Antibody Fv variants against an actinomycete N-acetyltransferase

The target was an N-acetyltransferase from Actinomycetes, possibly a single domain of the protein. Its binding site consisted of helical surface and neighbouring loops. All structures and outcomes below are computational predictions, and none was checked by experiment.

Target sequence: MKSDAKVTDAPGARRYEAHVEGRLAGFATYIRTPEMVAFLHTEVDPEFEGRGVGSSLARHALDEARERGQSVLAACPFIAGWIAHHPEYEDLEYRPRSAVSD

Starting Fv: VH: EVQLVQSGAEVKKPGESLKISCKGSGYTFFANVIGWVRQMPGKGLEWMGDIFLDESVTTYSEKFKVQVTISADKSISTAYLQWSSLKASDTAMYYCARVIYISSSGGYFYLEYWGQGTLVTVSS VL: DIVMTQTPLSLSVTPGQPASISCRSSQSVVNILGNTLLHWYLQKPGQSPQLLIYKASNRASGVPDRFSGSGSGTDFTLKISRVEAEDVGVYYCSQGLQKPATFGQGTKVEIK

The two are predicted to dock like this:
């Protein structure tokens, strides 16, 4: 039942929120700059586990980062693991300038 | 707290199929990754692959990609390792483990909690 | 694949004495952000492996402070300041930088 989560950005709380049937089911906290977004912690309420809430958070947040032209630093294990299993999002990962091979 | 409980030991003959399980509990397990590690008798540890349970998306080490199938039933928080036709060389201890990915370019990880292991013996 | 080489492969230690295990990687296991993706596991006799040290020097929860990890780049060391009977088993280093994750051959630690 992963299609029922509605993900929105809550910039005042510095997190993406997922709501299912109007209830907060999970969130992903971040620090954002114009160039990048760093995801710090992802949490899913135990009542909503196994319903794709965390994956909905990751997909929405990363799609929005791409739309904004931002790179992503996945400092939380959930989003890091999600990216590892969705390699089409690996191009978003933050690269420090000095790490460019040239 | 995360706990990983694996199915019991198996004694099989070559050519038989087998599916072993790894059931997890704990808040972080339901949103996480389970990996599989092989330890052949008297040998070290070999990474086989993992599965992202929230979506049942798998990765495989190239060595094991055609040898086994990793799957999950997220409704019961269980990951599986499966052979369609066992060989004597599949005799080993098989561990599941909770995989923690460490962020930044590359998706890197360590194995935080391990199941107790499932001994699979394949002999004529 | 990144090859992990441990030395020694076997170690006999008098109780209460220190032990030191070396792990060398065939290439750097430091990621672009400076995290060292070198981990240590202990497999006690008859048990599954357990995480001991992650990211070269961080002790896992519940691991006594007599265990310490150090090193950088390609050369890493696990030290046990005073070996106890419960420390016997096989110690593995592992890298998580590059797929597939790989393990060293293991170092068997025994009590004299």
């Amino acid at each position: 039942m992963k299609s029922d989560a509605k993900v929105t950005d809550a910039p005042g709380a510095r997190r993406y929120e997922a709501h299912v049937e109007g209830r907060l089911a999970g969130f992903a906290t971040y620090i954002r700059t114009p160039e990048m977004v760093a995801f710090l912690h992802t949490e899913v309420d135990p009542e909503f586990e196994g319903r794709g809430v965390g994956s909905s958070l990751a997909r929405h947040a990363l799609d929005e980062a791409r739309e904004r032209g931002q790179s992503v630093l996945a400092a939380c294990p959930f989003i890091a693991g999600w990216i590892a299993h969705h390699p089409e999002y690996e191009d978003l990962e933050y690269r420090p300038r000095s790490a460019v091979s040239d | 707290e995360v706990q990983l409980v694996q199915s019991g030991a198996e004694v099989k003959k070559p050519g038989e199929s087998l599916k072993i399980s790894c059931k997890g509990s704990g808040y972080t397990f339901f949103a996480n990754v389970i990996g599989w590690v092989r330890q052949m008798p008297g040998k070290g540890l070999e990474w086989m692959g993992d599965i992202f349970l929230d979506e049942s998306v798998t990765t495989y080490s190239e060595k094991f990609k055609v040898q086994v199938t990793i799957s999950a039933d997220k409704s019961i928080s269980t990951a599986y390792l499966q052979w369609s036709s066992l060989k004597a060389s599949d005799t080993a201890m098989y561990y599941c483990a909770r995989v923690i990915y460490i962020s930044s370019s590359g998706g890197y990880f360590y194995l935080e909690y391990w199941g107790q292991g499932t001994l699979v013996t394949v002999s004529s | 694949d990144i090859v992990m080489t441990q030395t020694p492969l076997s170690l006999s230690v008098t109780p209460g004495q220190p032990a030191s295990i070396s792990c060398r990687s065939s290439q750097s296991v430091v990621n672009i952000l400076g995290n060292t993706l070198l981990h240590w596991y202990l497999q006690k006799p008859g048990q599954s492996p357990q995480l001991l040290i992650y990211k070269a020097s961080n002790r896992a929860s519940g691991v006594p402070d007599r265990f310490s990890g150090s090193g950088s780049g390609t050369d890493f060391t696990l030290k046990i300041s005073r070996v106890e009977a419960e420390d016997v088993g096989v110690y593995y280093c592992s890298q998580g930088l590059q797929k597939p994750a790989t393990f060293g051959q293991g170092t068997k630690v025994e009590i004299k």

HC and LC mark the binder's heavy and light chains, and numbering runs sequentially along each chain. Initially, HC F52 lay against target F78, G81, W82 and H85, while HC D54 and E55 made hydrogen bonds nearby. HC Y101 covered target A80, G81, A84 and H85, and LC I32 and L33 met target Y94 to P96. Each variant was built from and compared with the incumbent, the best design so far.

1. HC Y101F + HC S105R + LC I32L sharply reduced predicted binding. HC F101 kept the tyrosine's packing partners, but LC L32 only grazed target R95 and P96. HC R105 gained a backbone hydrogen bond to target E93 while bringing positive charge close to target R95. Repulsion and looser packing may both have contributed.

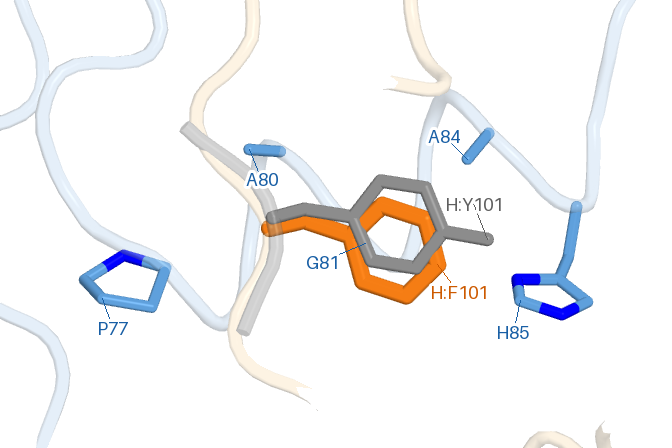
HC Y101F beside target A80, G81, A84 and H85, with the old side chain gray, the new one orange and target residues blue. Each close-up shows one of several predicted models, with close polar atoms joined by dashes; only those that persist from model to model count as bonds in the text.

2. HC V33T + HC I102V underperformed badly in silico. HC V33 had packed against target H85, and HC I102 had brushed target A80. The variant could not be placed reliably on the target, so a penalty for added polarity beside that histidine remained conjecture.

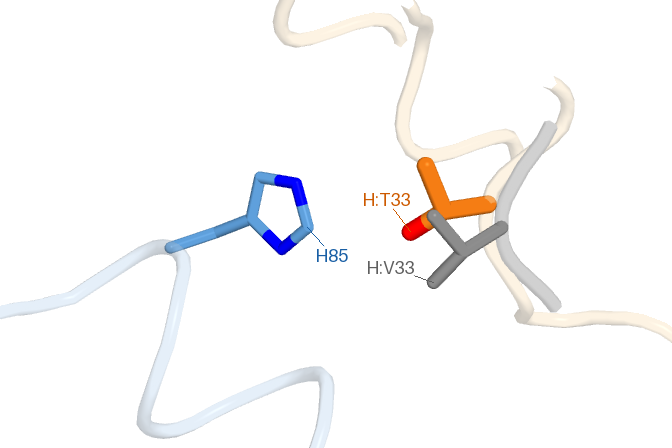
HC V33T beside target H85.

3. HC T58I + HC S103D was predicted to destabilize the complex greatly. HC position 58 lost its marginal contact with target H85, and neighbouring HC T59 stopped packing there. HC D103 still only skimmed target A74 and A80, which offered its carboxylate no countercharge, a possible cost.

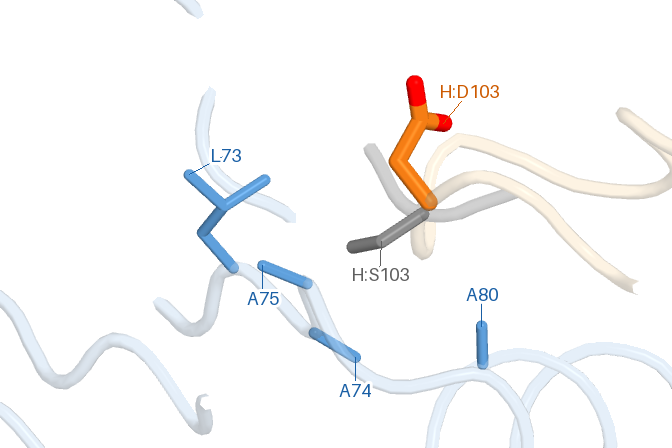
HC S103D near target L73, A74, A75 and A80.

4. With HC F52Y + HC T58Q + HC S103L, predicted binding fell steeply, and no dependable pose emerged. HC T58 and S103 had been peripheral, whereas HC F52 had nestled among target F78, G81, W82 and H85. An added hydroxyl may have crowded that site, though its effect was not isolated.

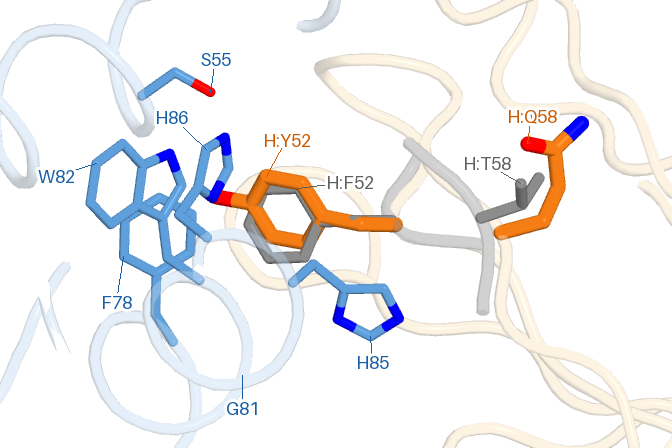
HC F52Y + HC T58Q with target F78, G81, W82 and H85.

5. HC D50S + HC I100F underperformed the incumbent in silico. HC S50 retained the hydrogen bond to target H85, and HC F100 rested on target P77 as the isoleucine had. The contacts did not explain the loss.

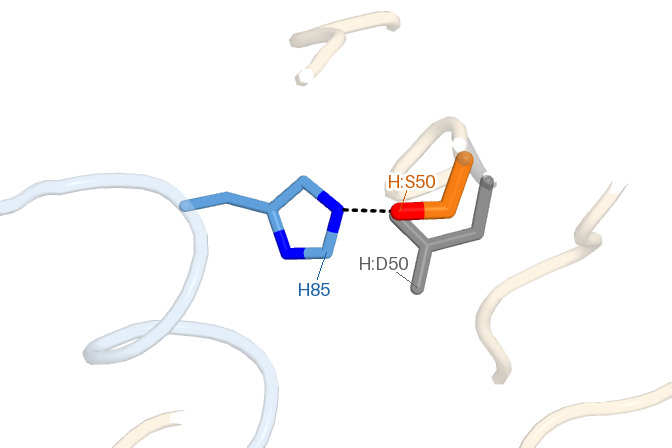
HC D50S beside target H85.

6. HC E55D + HC T59D + HC S105Y improved predicted binding and became the incumbent. The shorter HC D55 gave up a salt bridge to target R59, but kept hydrogen bonds to target W82 and H86 and added one to target S55. HC D59 loosened against target H85, while HC V57 gained packing on target H86. Where serine had hardly reached, HC Y105 packed against target E93 and Y94 and hydrogen-bonded to the latter's backbone. The ring's reach and the aspartate's fit were both plausible contributors.

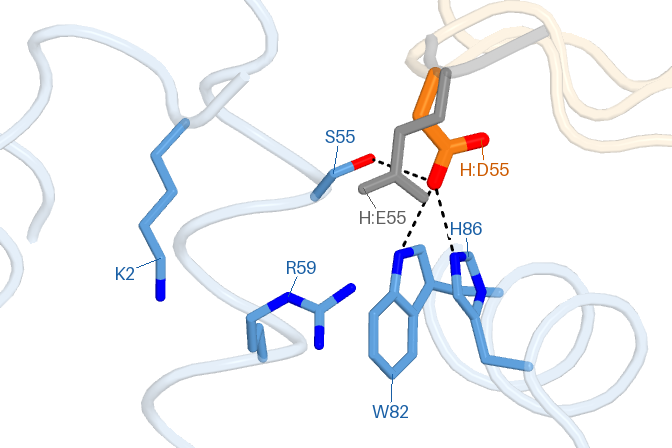
HC E55D among target S55, R59, W82 and H86.

7. HC F30H + HC V57Y + LC K99L greatly reduced predicted binding and left the pose uncertain. In the incumbent, HC F30 had packed on target V44, E49 and G50, HC V57 had met target H85 and H86, and LC K99 had hydrogen-bonded to the target A84 backbone. A more polar ring, extra bulk or the loss of lysine's donor group could each have mattered.

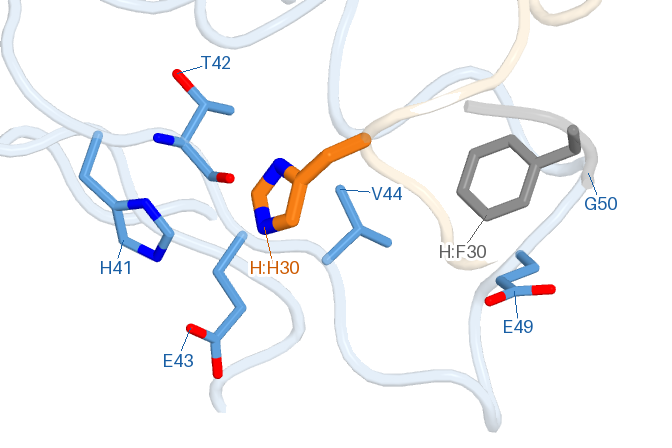
HC F30H near target V44, E49 and G50.

8. HC F29V + HC Y101F fell far short of the incumbent in silico. HC position 29 traded a faint contact with target E49 for one with target T42, and HC F101 again preserved its packing. Both variants lacking this tyrosine's hydroxyl fared poorly, suggesting a role for it, but neither isolated it and the contacts showed no cause.

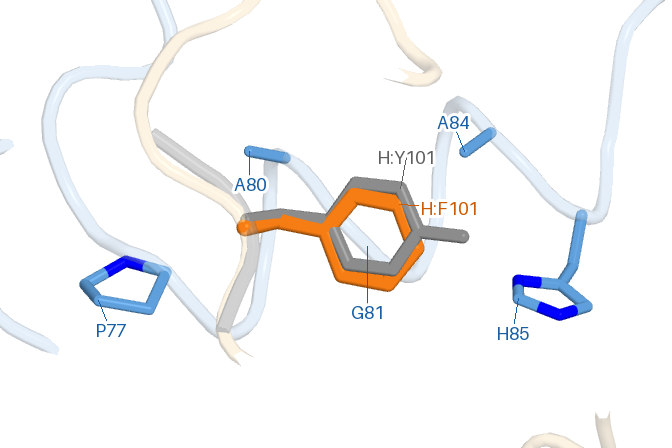
HC Y101F against target P77, A80, G81, A84 and H85.

9. For HC D55P + HC S104N, the prediction was strong destabilization, with no trustworthy pose. Proline could not supply the aspartate's hydrogen bonds to target S55, W82 and H86. HC S104 had fitted against target A80, I83 and E93, hydrogen-bonding to the last, and asparagine may have been too large there.

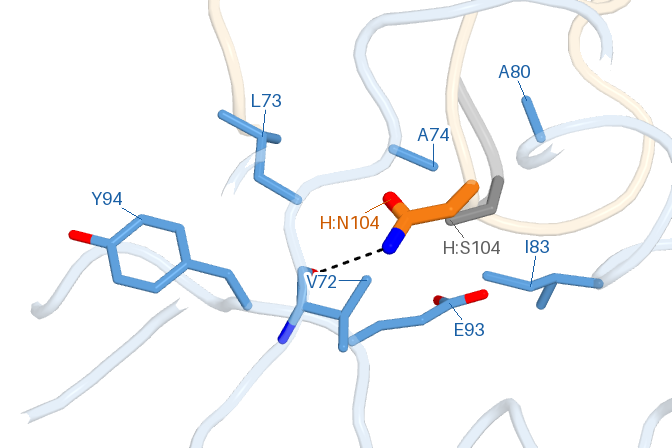
HC S104N near target A74, A80, I83 and E93.

10. HC S103F + HC S104E reduced predicted binding by a wide margin. HC F103 gained packing on target A74, but HC E104 kept none of the serine's contacts, and LC I32 no longer packed on target P96. Replacing a hydrogen-bond partner of target E93 with another acid probably introduced repulsion.

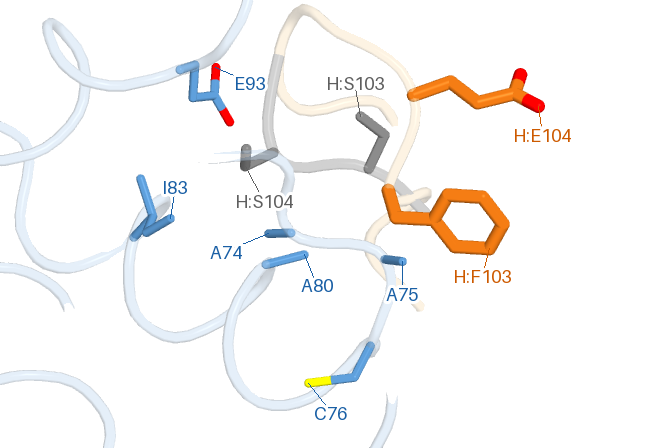
HC S103F + HC S104E with target A74, A80, I83 and E93.

11. HC I51S + HC F52E underperformed severely in silico, yielding no reliable bound arrangement. HC I51 had only grazed target H85. The likelier liability was exchanging the HC F52 ring for a carboxylate, poorly suited to the aromatic surface of target F78 and W82.

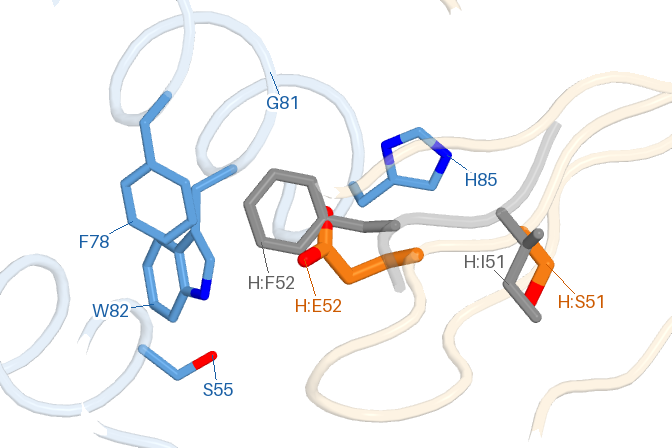
HC I51S + HC F52E beside target F78, G81, W82 and H85.

12. HC Y108S + HC F109G was predicted to stabilize the complex and was carried forward. Neither position contacted the target consistently, before or after. Elsewhere, HC S104 gained backbone and side-chain hydrogen bonds to the target A74 backbone, and LC I32 reached target A99. Removing the bulky rings may have let CDR-H3 settle more favourably.

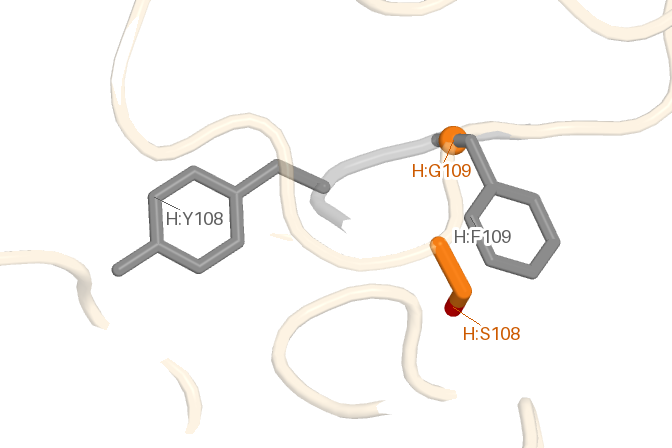
HC Y108S + HC F109G, with no target residue near enough to be drawn.

13. HC D54Y + HC D55E left predicted binding much reduced and the pose unresolved. HC D54 had packed on target G52 and F78 and hydrogen-bonded to the backbone and side chain of target S55, a compact arrangement that tyrosine seemed unlikely to reproduce. Because the starting design had accommodated HC E55, suspicion fell mainly on HC D54Y.

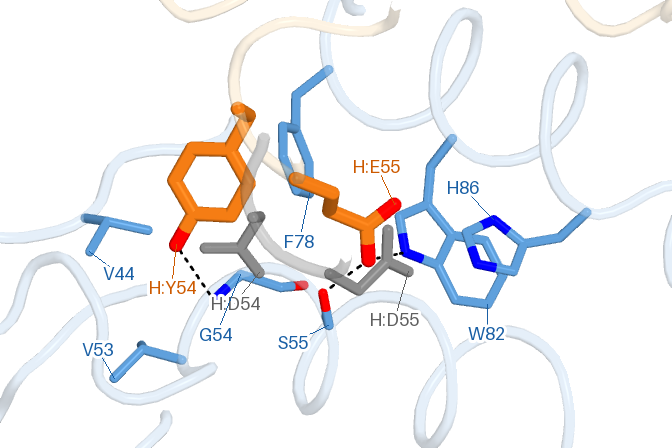
HC D54Y + HC D55E near target S55, F78, W82 and H86.

14. HC I51L + HC E112D outperformed the incumbent in silico and replaced it. HC L51 still only brushed target H85, and HC position 112 remained without steady contact. However, HC F30 gained a backbone hydrogen bond to target E49 and packing on target G50, whose backbone also accepted a hydrogen bond from framework HC K74. The benefit appeared indirect, perhaps a small repositioning of the loops.

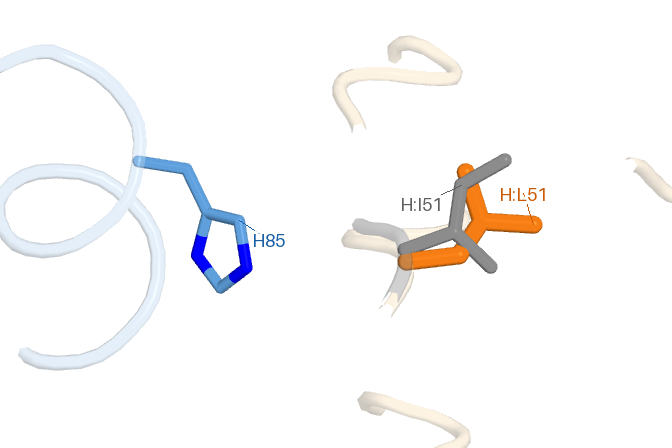
HC I51L near target H85.

15. HC F52Y + HC D55L was predicted to destabilize the complex heavily, and no pose could be assigned with confidence. Leucine resembled aspartate in shape but could not hydrogen-bond to target S55, W82 or H86. Tyrosine again added a hydroxyl to the ring that had lain on target F78 and G81. Either could have been responsible.

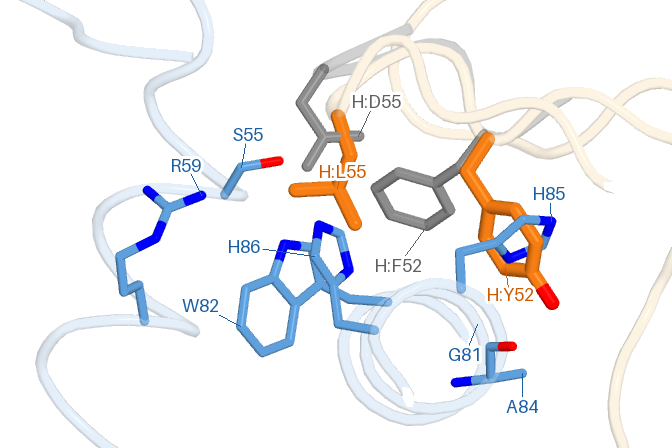
HC F52Y + HC D55L with target S55, G81, W82, H85 and H86.

16. HC F30H + HC L51I + HC S104R substantially reduced predicted binding. HC H30 moved from target E49 and G50 to target T42 and E43, while HC I51 stayed marginal. HC R104 lost the serine's hydrogen bonds to target A74 and E93 despite a charge complementary to the glutamate, suggesting that fit mattered more. HC D59, K74 and Y105 also lost contacts.

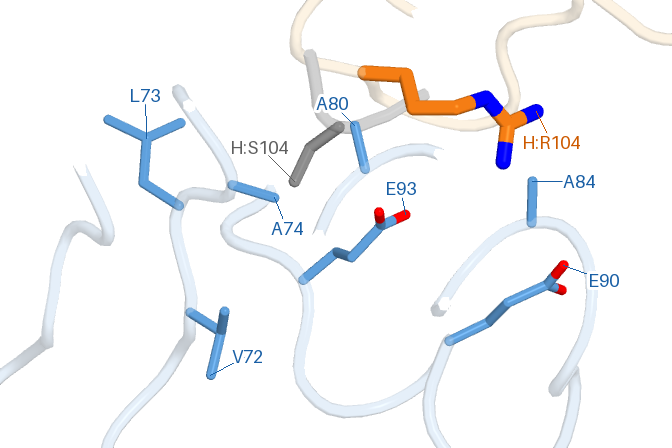
HC S104R near target A74, A80 and E93.

The best design was variant 14, which combined HC I51L + E55D + T59D + S105Y + Y108S + F109G + E112D with an unchanged LC. It far outperformed the start in silico, and its interface was modelled with confidence.

Final Fv: VH: EVQLVQSGAEVKKPGESLKISCKGSGYTFFANVIGWVRQMPGKGLEWMGDLFLDDSVTDYSEKFKVQVTISADKSISTAYLQWSSLKASDTAMYYCARVIYISSYGGSGYLDYWGQGTLVTVSS VL: DIVMTQTPLSLSVTPGQPASISCRSSQSVVNILGNTLLHWYLQKPGQSPQLLIYKASNRASGVPDRFSGSGSGTDFTLKISRVEAEDVGVYYCSQGLQKPATFGQGTKVEIK

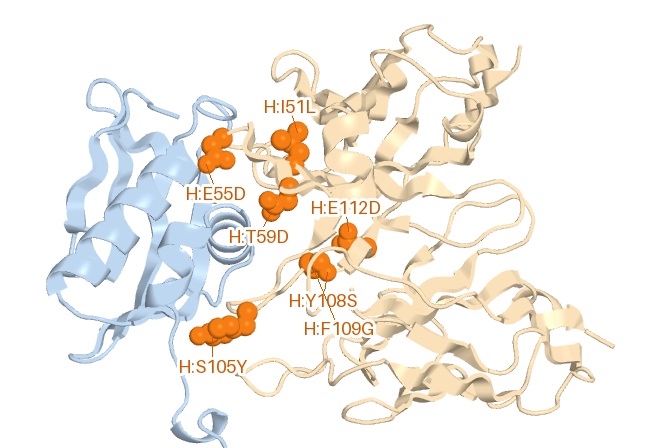
The final complex, with the target pale blue, the binder pale orange and side chains differing from the start as orange spheres.

Overall, the predictions favoured aromatic packing along the target helix around G81, from phenylalanine at HC 52 and tyrosine at HC 101. Beside it they favoured short acids at HC 54 and 55, hydrogen-bonding to target S55, W82 and H86. A small serine at HC 104 suited target A74 and E93, and tyrosine at HC 105 suited target E93 and Y94. Hydrophobic side chains held the edges: HC F30 at target E49 and G50, and LC I32 and L33 around target P96. Changes outside direct contact also helped, including the paired removal of rings at HC 108 and 109.

Because mutations always came in groups, these position-level preferences remained inferences. The predictions argued against polar replacements at HC 30 or 52, bulky or nonpolar residues at HC 54 and 55, larger side chains at HC 103 and 104, and positive charge near target R95.